The most distinctive residue of this site was a tryptophan, a broad, flat aromatic side chain in a strand of the target, the DUF1036 domain-containing protein from Jiella pacifica. Near it lay other greasy side chains, a few charged ones, and a run of backbone able to pair with a strand from a binder. Every structure and every binding result described here came from computation; nothing was measured at the bench.

The target sequence, possibly one domain of the protein: MALSRRDRTATAHVLECPGRRRRSGSSPALAGAAVLAAGLLPAGAAEAQFVVCNQSLDVVNVAIGRDAGDGFSTRGWWIVGANRCATTIRDELSARYVYVHAEDVFGRPVLYGSTDMCVGAKSFEIAGTEACFQRGYRPAKFLEVDTEAVPRWTLFLSPRS

The starting minibinder, 63 residues long: NERIRRYARRVFRQHQRMMGIDDPDAEYGLTIIIEGEPPYNLPIKPGDIAIPALPDLDELDDQ

This is the structural model for those sequences.
């Protein structure tokens, strides 16, 4: 009567197919991951579409107007310190014209335009350009910038001696 | 005005260095606002003139 019910450790060693681990790796996933990492590309390089740079010695507050497809809208404020830049539009330049308004810390214009649009006292996003006062906003003169369908644009506020 | 163009080019190159943009084929534009002057719009496309003469004594460009 062979009573070899005691599991010969043979099963134990069978359980250990170390090759599994490695080859669970044979997963190209590792290689795929490495390839993907190397494939990461200049995605960030396409992010800055309209940039405002302040080359003066004072802080400047910037507002941007653009055609939103169903009418004009304005946004602000970007607070731009001396020798700093702000990316004011990060998506595609869907319209050829961008409108820019800028003020010093006393609310005085630091650039001059001829296009009336609305701005708010604090952070704002305003639809339309009419009836600014009646809507609790104020009119401001925006400079129309013709980007000529160029995908990247930078506006420099320069000091004057 | 030639002085304005020279200034615009200088500030633009400084901006490119800050942004890490160094593609000579890049298409971009700039507007220069100087108090008391009209705005200067300068589209820069591959093959455009945009060849600055004097401040390039630094020769930081491709020679």
């Amino acid at each position: 009567m062979a009573l070899s019910r005691r599991d010969r450790t043979a099963t134990a060693h069978v359980l250990e197919c170390p090759g599994r681990r490695r080859r669970s790796g044979s997963s190209p996933a590792l290689a795929g991951a490495a390839v993907l990492a190397a494939g990461l590309l200049p995605a960030g390089a396409a992010e800055a579409q309209f940039v405002v740079c302040n080359q003066s010695l004072d802080v400047v507050n910037v507002a941007i107007g653009r055609d939103a497809g169903d009418g004009f809208s304005t946004r602000g404020w970007w607070i731009v310190g001396a020798n700093r830049c702000a990316t004011t539009i990060r998506d595609e330049l869907s319209a050829r014209y961008v409108y820019v308004h800028a003020e010093d810390v006393f609310g005085r214009p630091v650039l001059y335009g001829s296009t009336d649009m609305c701005v708010g006292a604090k952070s704002f996003e305003i639809a339309g350009t009419e009836a600014c006062f009646q809507r609790g906003y104020r009119p401001a003169k925006f400079l129309e910038v013709d980007t000529e369908a160029v995908p990247r644009w930078t506006l420099f506020l320069s000091p004057r001696s | 005005n030639e002085r304005i163009r020279r200034y615009a080019r200088r500030v633009f190159r400084q901006h490119q260095r800050m942004m890490g943009i160094d593609d000579p084929d890049a298409e971009y534009g700039l507007t220069i606002i100087i108090e008391g002057e009209p705005p200067y719009n300068l589209p820069i496309k591959p093959g455009d003139i945009a060849i600055p003469a004097l401040p390039d004594l630094d020769e930081l460009d491709d020679q």

That tryptophan was the target's W153. The binder's strand 1 (Y28 to I33) ran beside target residues R152 to S158, pairing backbone to backbone through G29, T31 and I33. Its helix 1 placed Y7, V11 and H15 near Q55, T154, F156 and S158, while N41 and P43 in strand 2 leaned on W153. This design served as the baseline.

The first candidate carried two edits in strand 1, G29->I and T31->I. Affinity for the target after these edits was predicted to be much reduced, so the baseline stayed. G29 had paired with the backbone of R152 and T154; T31 had also hydrogen-bonded to W153 and rested on L155. The new pose was too uncertain to read contacts from. Isoleucine has no hydroxyl, so the W153 hydrogen bond was probably lost, though the two edits cannot be separated.

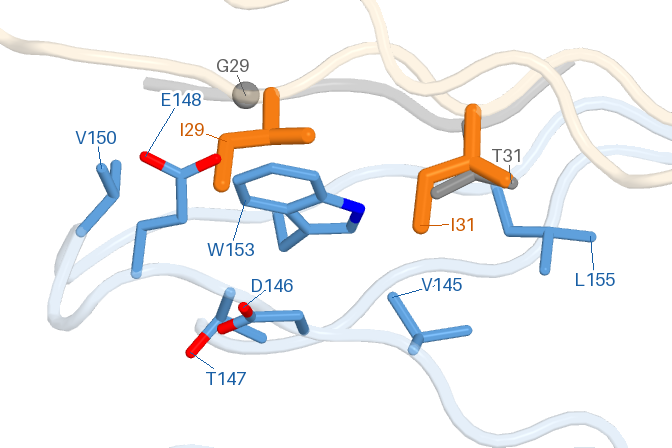
Close-up of G29->I and T31->I laid onto the earlier design's pose, with the old side chains gray, the new ones orange and target residues including V150, W153 and L155 blue. These views use one predicted model apiece and draw its polar contacts as dashes; the text counts only contacts that most of the models share.

Next came N41->M in strand 2 and K45->V in the loop after it. In simulations of the complex, this candidate was predicted to bind less favorably than the baseline, which was kept. N41 had lain against the target's W153 and K45 against its V150. Greasier side chains might have been expected to suit both neighbors, and with no reliable new pose, the contacts did not explain the result.

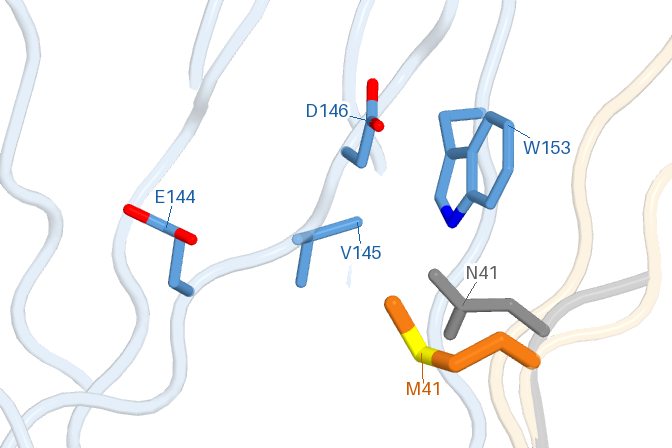
Close-up of N41->M near target residues E144, V145, D146 and W153.

The third candidate combined T31->A in strand 1 with E37->Y in a loop. Bearing these edits, the binder was predicted to bind the target less strongly, and the baseline stood. E37 had made no lasting contact with the target, whereas T31 had bonded to W153 and covered L155. Alanine is smaller and lacks the hydroxyl, which may have cost both contacts, but the modelled pose was unreliable and the tyrosine could have contributed.

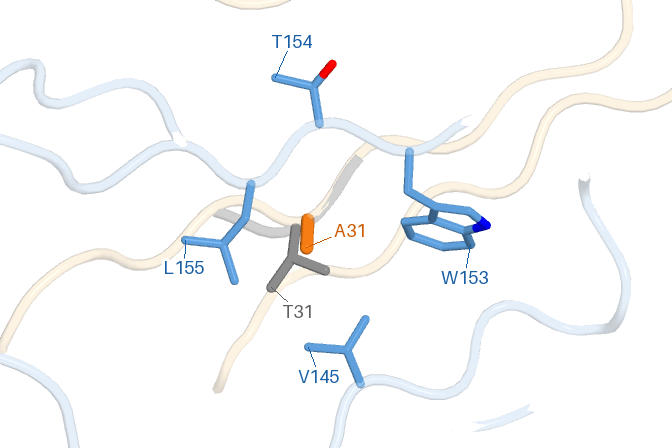
Close-up of T31->A near target residues V145, W153, T154 and L155.

Then E27->D, in the loop before strand 1, was paired with Y28->R at the strand's start. On this prediction, the two edits together would make binding weaker, so neither was carried forward. E27 had sat against the target's V150 and P151, and Y28 against its R152. An arginine at position 28 would bring positive charge toward the positive R152, a likely penalty, although the pose was too doubtful to confirm it.

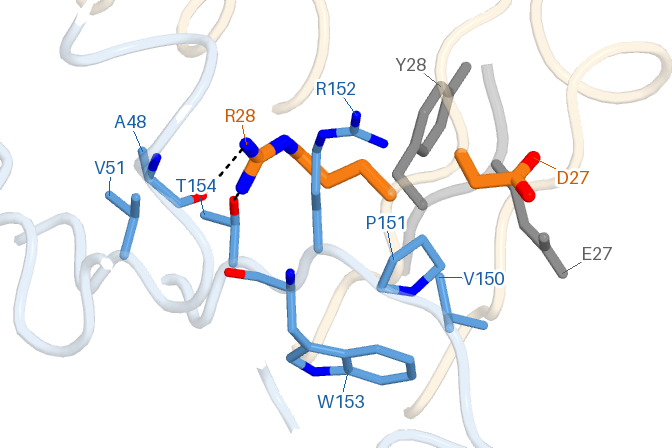
Close-up of E27->D and Y28->R near target residues V150, P151, R152 and W153.

The fifth candidate had I33->K at the end of strand 1 and E37->A in the loop. Following these edits, the complex showed essentially unchanged predicted binding, and the baseline was retained. I33 had rested on the target's L111, L155 and L157; K33 touched L111 and L143 instead and kept the backbone pairing with F156 and S158. Lysine's long carbon chain probably preserved some greasy contact. A37, like E37, had no lasting contact.

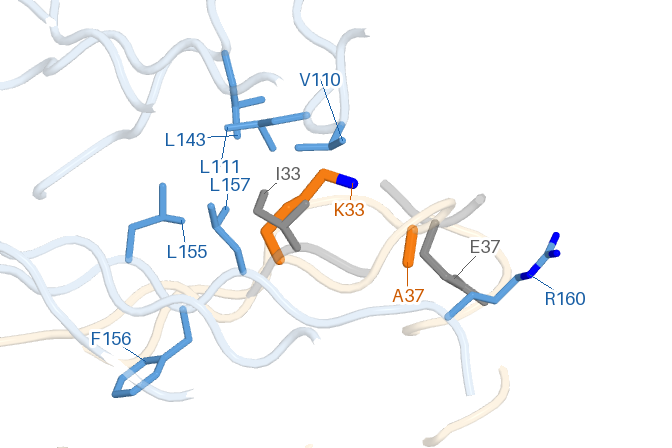
Close-up of I33->K and E37->A near target residues L111, L143, L155, F156 and L157.

Three edits came next: Q14->E in helix 1, G29->D in strand 1 and E35->R in the loop beyond it. Affinity after this set was predicted to fall sharply, leaving the baseline in place. Q14 had only grazed the target's Q55, and E35 its R160, while G29 had held backbone bonds to R152 and T154. R35 would face R160 with like charge, a plausible cost, but the pose was unsettled and no single edit could be blamed.

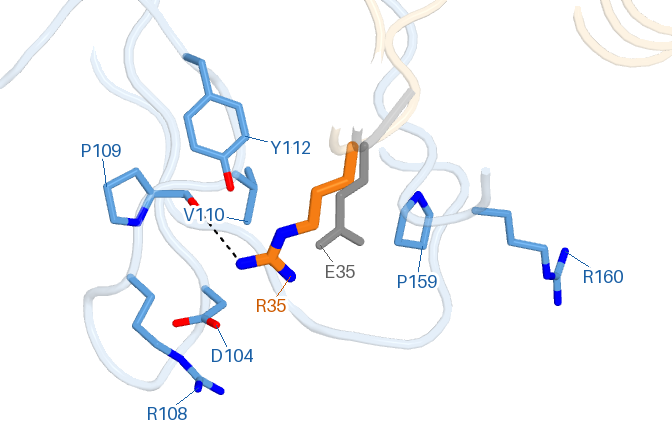
Close-up of E35->R near target residues R108, Y112, P159 and R160.

Another strand 1 pair followed, G29->E and I33->E. In simulations with the target, this candidate was predicted to bind far less favorably than the baseline, which remained. I33 had filled a greasy patch formed by L111, L155 and L157. A charged glutamate probably suited that patch poorly, but G29 had changed too, and the new contacts could not be read with confidence.

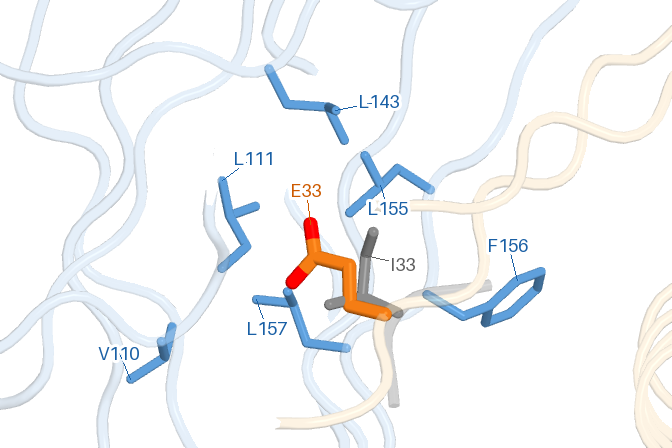
Close-up of I33->E laid onto the earlier design's pose, near target residues L111, L143, L155 and L157.

The eighth candidate carried L30->M in strand 1 and E37->A in the loop. Bearing them, the binder was predicted to hold the target with about the same strength, so the baseline did not change. L30 had brushed W153, T154 and F156; M30 settled against F156. Methionine is also greasy and similar in size, which probably explains the tolerance. A37 again made no lasting contact, and N41 gained a hydrogen bond to the target's E148.

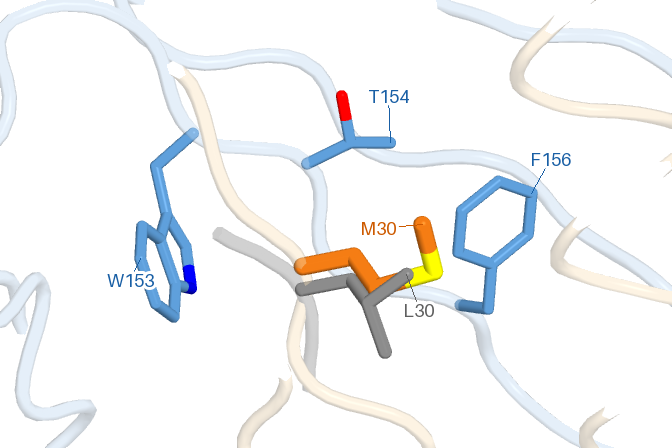
Close-up of L30->M near target residues W153, T154 and F156.

Y7->F in helix 1 was then joined with I32->R in strand 1. On this prediction, the pair would make binding much weaker, and the baseline held. Y7 had hydrogen-bonded to the target's Q55 and rested on S158; I32 had lightly touched F156. Phenylalanine lacks the hydroxyl, so a polar contact was probably lost, but R32 may have mattered as much, and the pose offered no firm evidence.

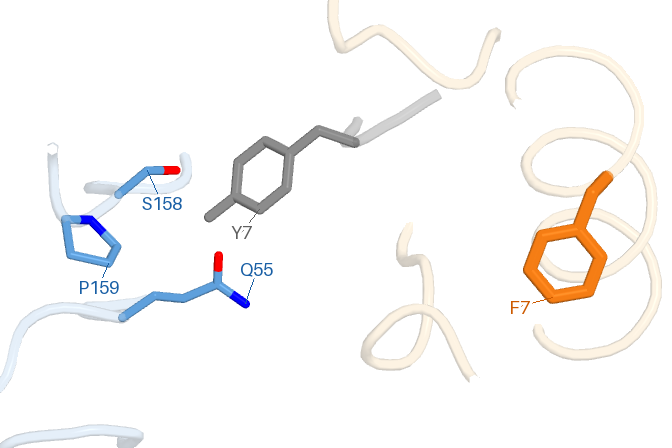
Close-up of Y7->F laid onto the earlier design's pose, near target residues Q55, S158 and P159.

The next candidate had E27->L, I32->Y and K45->H, in a loop, strand 1 and another loop. Following these edits, the complex showed strongly impaired predicted binding, so all three were dropped. E27 had met V150 and P151, K45 had met V150, and I32 had lightly touched F156. The larger tyrosine may have fitted badly beside F156, but without a dependable pose the cause stayed open.

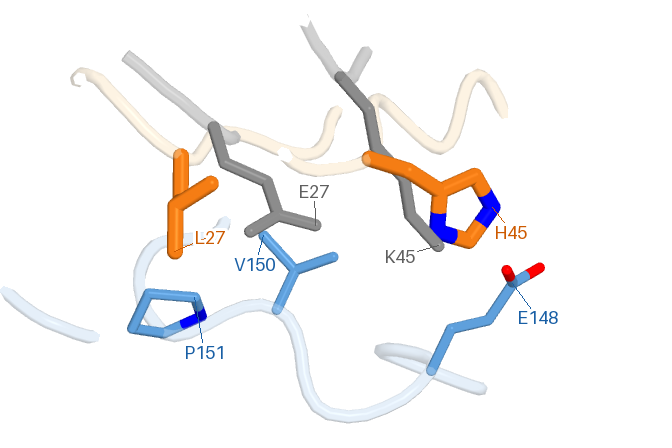
Close-up of E27->L and K45->H near target residues E148, V150 and P151.

T31->Y and I33->S altered two alternate positions of strand 1. Affinity after them was predicted to be much reduced, and the baseline stayed. T31 had bonded to W153 and covered L155, while I33 had lain on L111, L155 and L157. Tyrosine keeps a hydroxyl but is far bulkier, and serine is small and polar where greasy bulk had been. Either change could have hurt; the pose was too uncertain to choose between them.

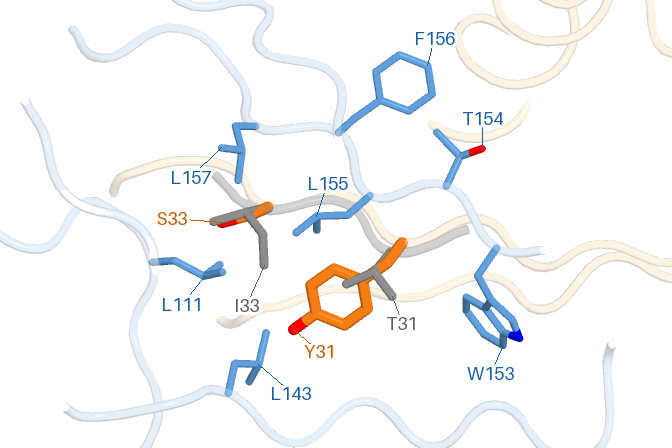
Close-up of T31->Y and I33->S near target residues L111, W153, L155 and L157.

The twelfth candidate paired V11->L in helix 1 with I51->N in a distant loop. In simulations of the complex, it was predicted to bind more favorably than the baseline and replaced it, so L11 and N51 were carried forward. V11 had rested on the target's F156; L11 reached both F156 and Q55, probably because leucine is longer. M18 also met C85, while Y7 lost its bond to Q55 and E27 its contacts with V150 and P151. Position 51 touched nothing on the target before or after.

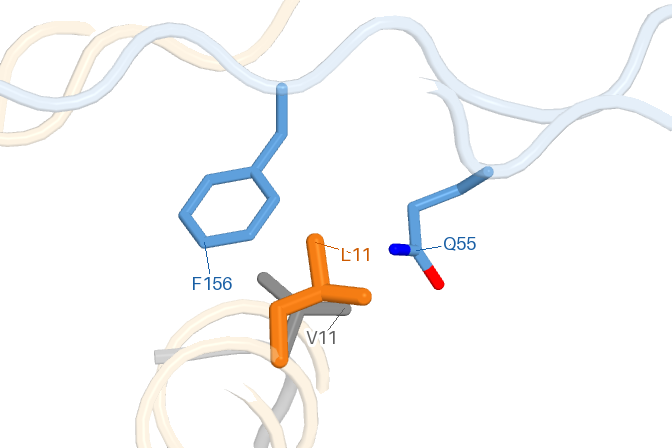
Close-up of V11->L near target residues Q55 and F156.

On that new baseline came I32->V and I33->F, neighbors in strand 1. Bearing both, the binder was predicted to bind the target more strongly, and V32 and F33 joined the baseline. V32 now lay against F156. F33 kept the backbone pairing with F156 and S158 but traded L155 and L157 for Y112, while holding L111. An aromatic ring probably suits the tyrosine there, though the edits were not tested apart. L11 lost Q55 and M18 lost C85.

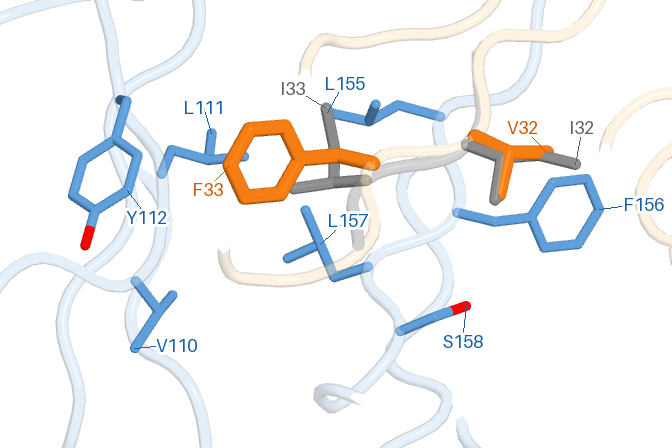
Close-up of I32->V and I33->F near target residues L111, Y112, L155, F156 and L157.

Y28->W and L30->R then changed two more strand 1 positions. On this prediction, they would make binding far weaker, so the baseline was unchanged. Y28 had rested on the target's R152 and L30 on its F156. Replacing greasy L30 with a charged arginine probably weakened the fit against F156, but the pose was not trustworthy enough to isolate that effect from the tryptophan's.

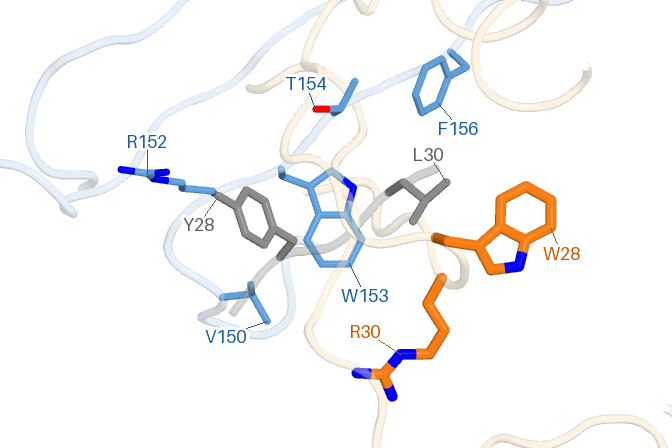
Close-up of Y28->W and L30->R laid onto the earlier design's pose, near target residues R152, W153 and F156.

The following candidate carried H15->Y in helix 1, P43->I in strand 2 and G47->S in helix 2. Following these edits, the complex showed greatly improved predicted binding, and all three entered the baseline. H15 had touched T154 and F156; Y15 kept both and added V51, C53 and C85, probably through its larger ring. I43 exchanged E148 for V150 and W153, a greasier setting. Position 47 had no lasting target contact. Because the edits came together, their shares are unknown.

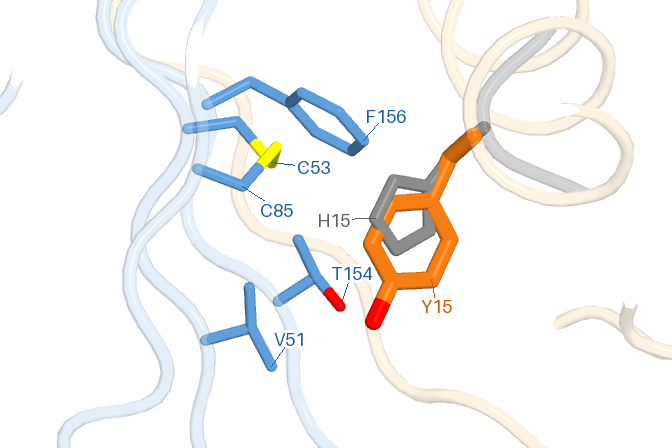
Close-up of H15->Y near target residues V51, C53, C85, T154 and F156.

A26->G, in the loop before strand 1, was next combined with Y28->W. Affinity after the pair was predicted to be reduced, so the baseline kept A26 and Y28. G26, like A26, only grazed the target's R152, and W28 still rested on that arginine. D23 even gained a salt bridge to R152, while V32 lost F156. That lost greasy contact may have counted, but the contacts as a whole did not clearly explain the decline.

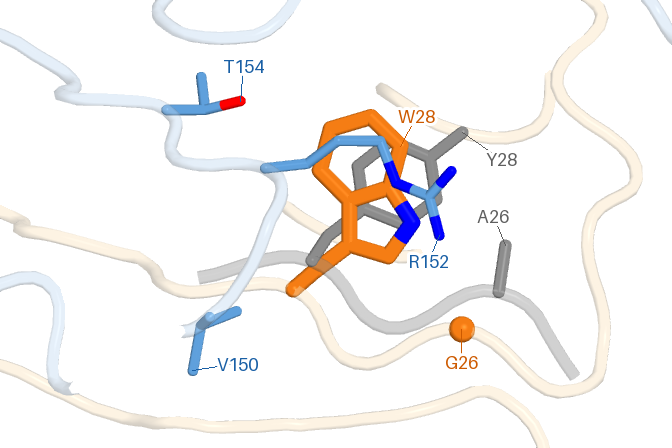
Close-up of A26->G and Y28->W near target residues V150, R152 and T154.

The next pair was Y15->P in helix 1 and V32->T in strand 1. In simulations with the target, this candidate was predicted to bind far less favorably than the baseline, which was retained. Y15 had touched V51, C53, C85, T154 and F156; P15 reached none of them, and T32 only skimmed F156. The whole pose shifted. Proline commonly disrupts helices, a likely contributor, though V32->T had also changed a greasy contact.

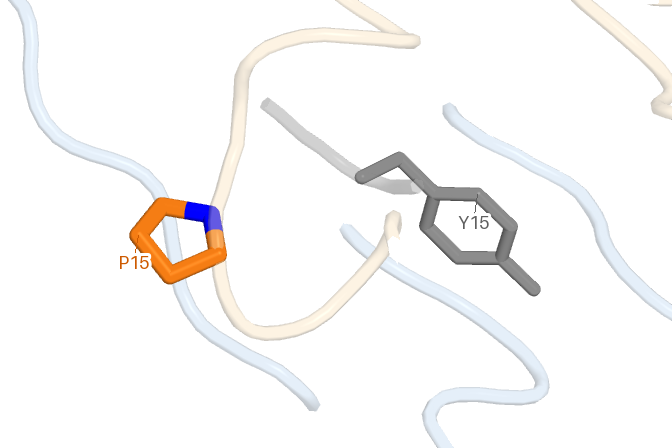
Close-up of Y15->P with the old binder laid onto the new pose, where no target residue is close enough to be drawn.

Another candidate had G29->K and T31->V in strand 1, with P39->A in a loop. Bearing them, the binder was predicted to bind the target much less strongly, and the baseline survived. Backbone pairing persisted at both strand positions, but V31 lost the hydrogen bond to W153, and A39 lost P39's contact with L143. K29 reached V150 and W153 just as I43 left them, so the long lysine may have crowded it out.

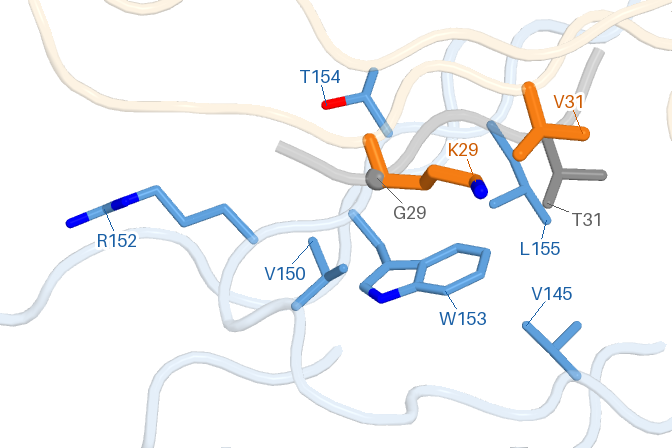
Close-up of G29->K and T31->V near target residues V150, W153, T154 and L155.

The overall best was therefore the candidate that introduced Y15, I43 and S47, built on L11, N51, V32 and F33. It was predicted to bind far better than the starting design, with a confidently modelled interface.

The final binder sequence: NERIRRYARRLFRQYQRMMGIDDPDAEYGLTVFIEGEPPYNLIIKPSDIANPALPDLDELDDQ

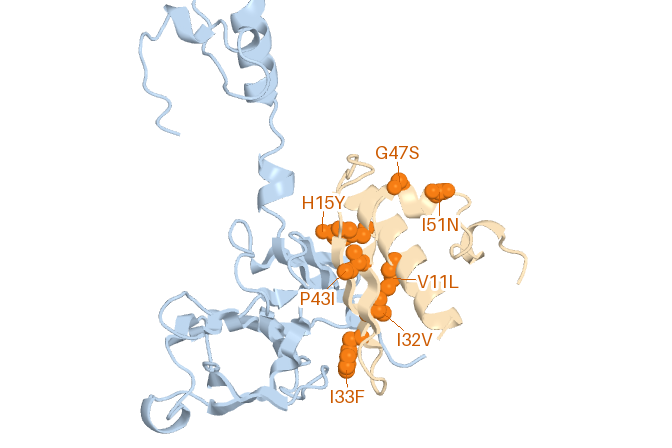
The whole final complex, with the target pale blue, the binder pale orange and the side chains that differ from the start shown as orange spheres.

Taken together, the predictions favor a binder that lays a strand beside target residues R152 to S158 and covers F156 with a helix. In that strand, position 29 favors glycine: isoleucine, aspartate, glutamate and lysine all appeared in weaker candidates, always with other edits. Position 31 favors threonine, small and able to hydrogen-bond to W153; isoleucine, alanine, tyrosine and valine all came with predicted losses. Position 28 favors tyrosine against R152, since arginine and tryptophan did not help, though the tryptophan result lacks a clear explanation.

Positions 30 and 32 favor modest greasy side chains near F156. Methionine was tolerated at 30, whereas arginine there, and arginine, tyrosine or threonine at 32, came with large predicted losses in combined edits. Position 33 favors greasy bulk, with phenylalanine in the best design; lysine was tolerated in place of the original isoleucine, but glutamate and serine appeared in much weaker candidates.

On the helix, position 11 favors leucine, and position 15 a tyrosine reaching V51, C53, C85, T154 and F156; proline there is best avoided. Tyrosine at position 7 also seems worth keeping for its polar contact. Isoleucine at 43 suits V150 and W153, and proline at 39 touches L143, though neither was tested alone. What to avoid, on these predictions, is charge set against the greasy patches (the lysine at 33 being the tolerated exception), positive charge facing R152 or R160, and bulk at positions 29 and 31 of the paired strand.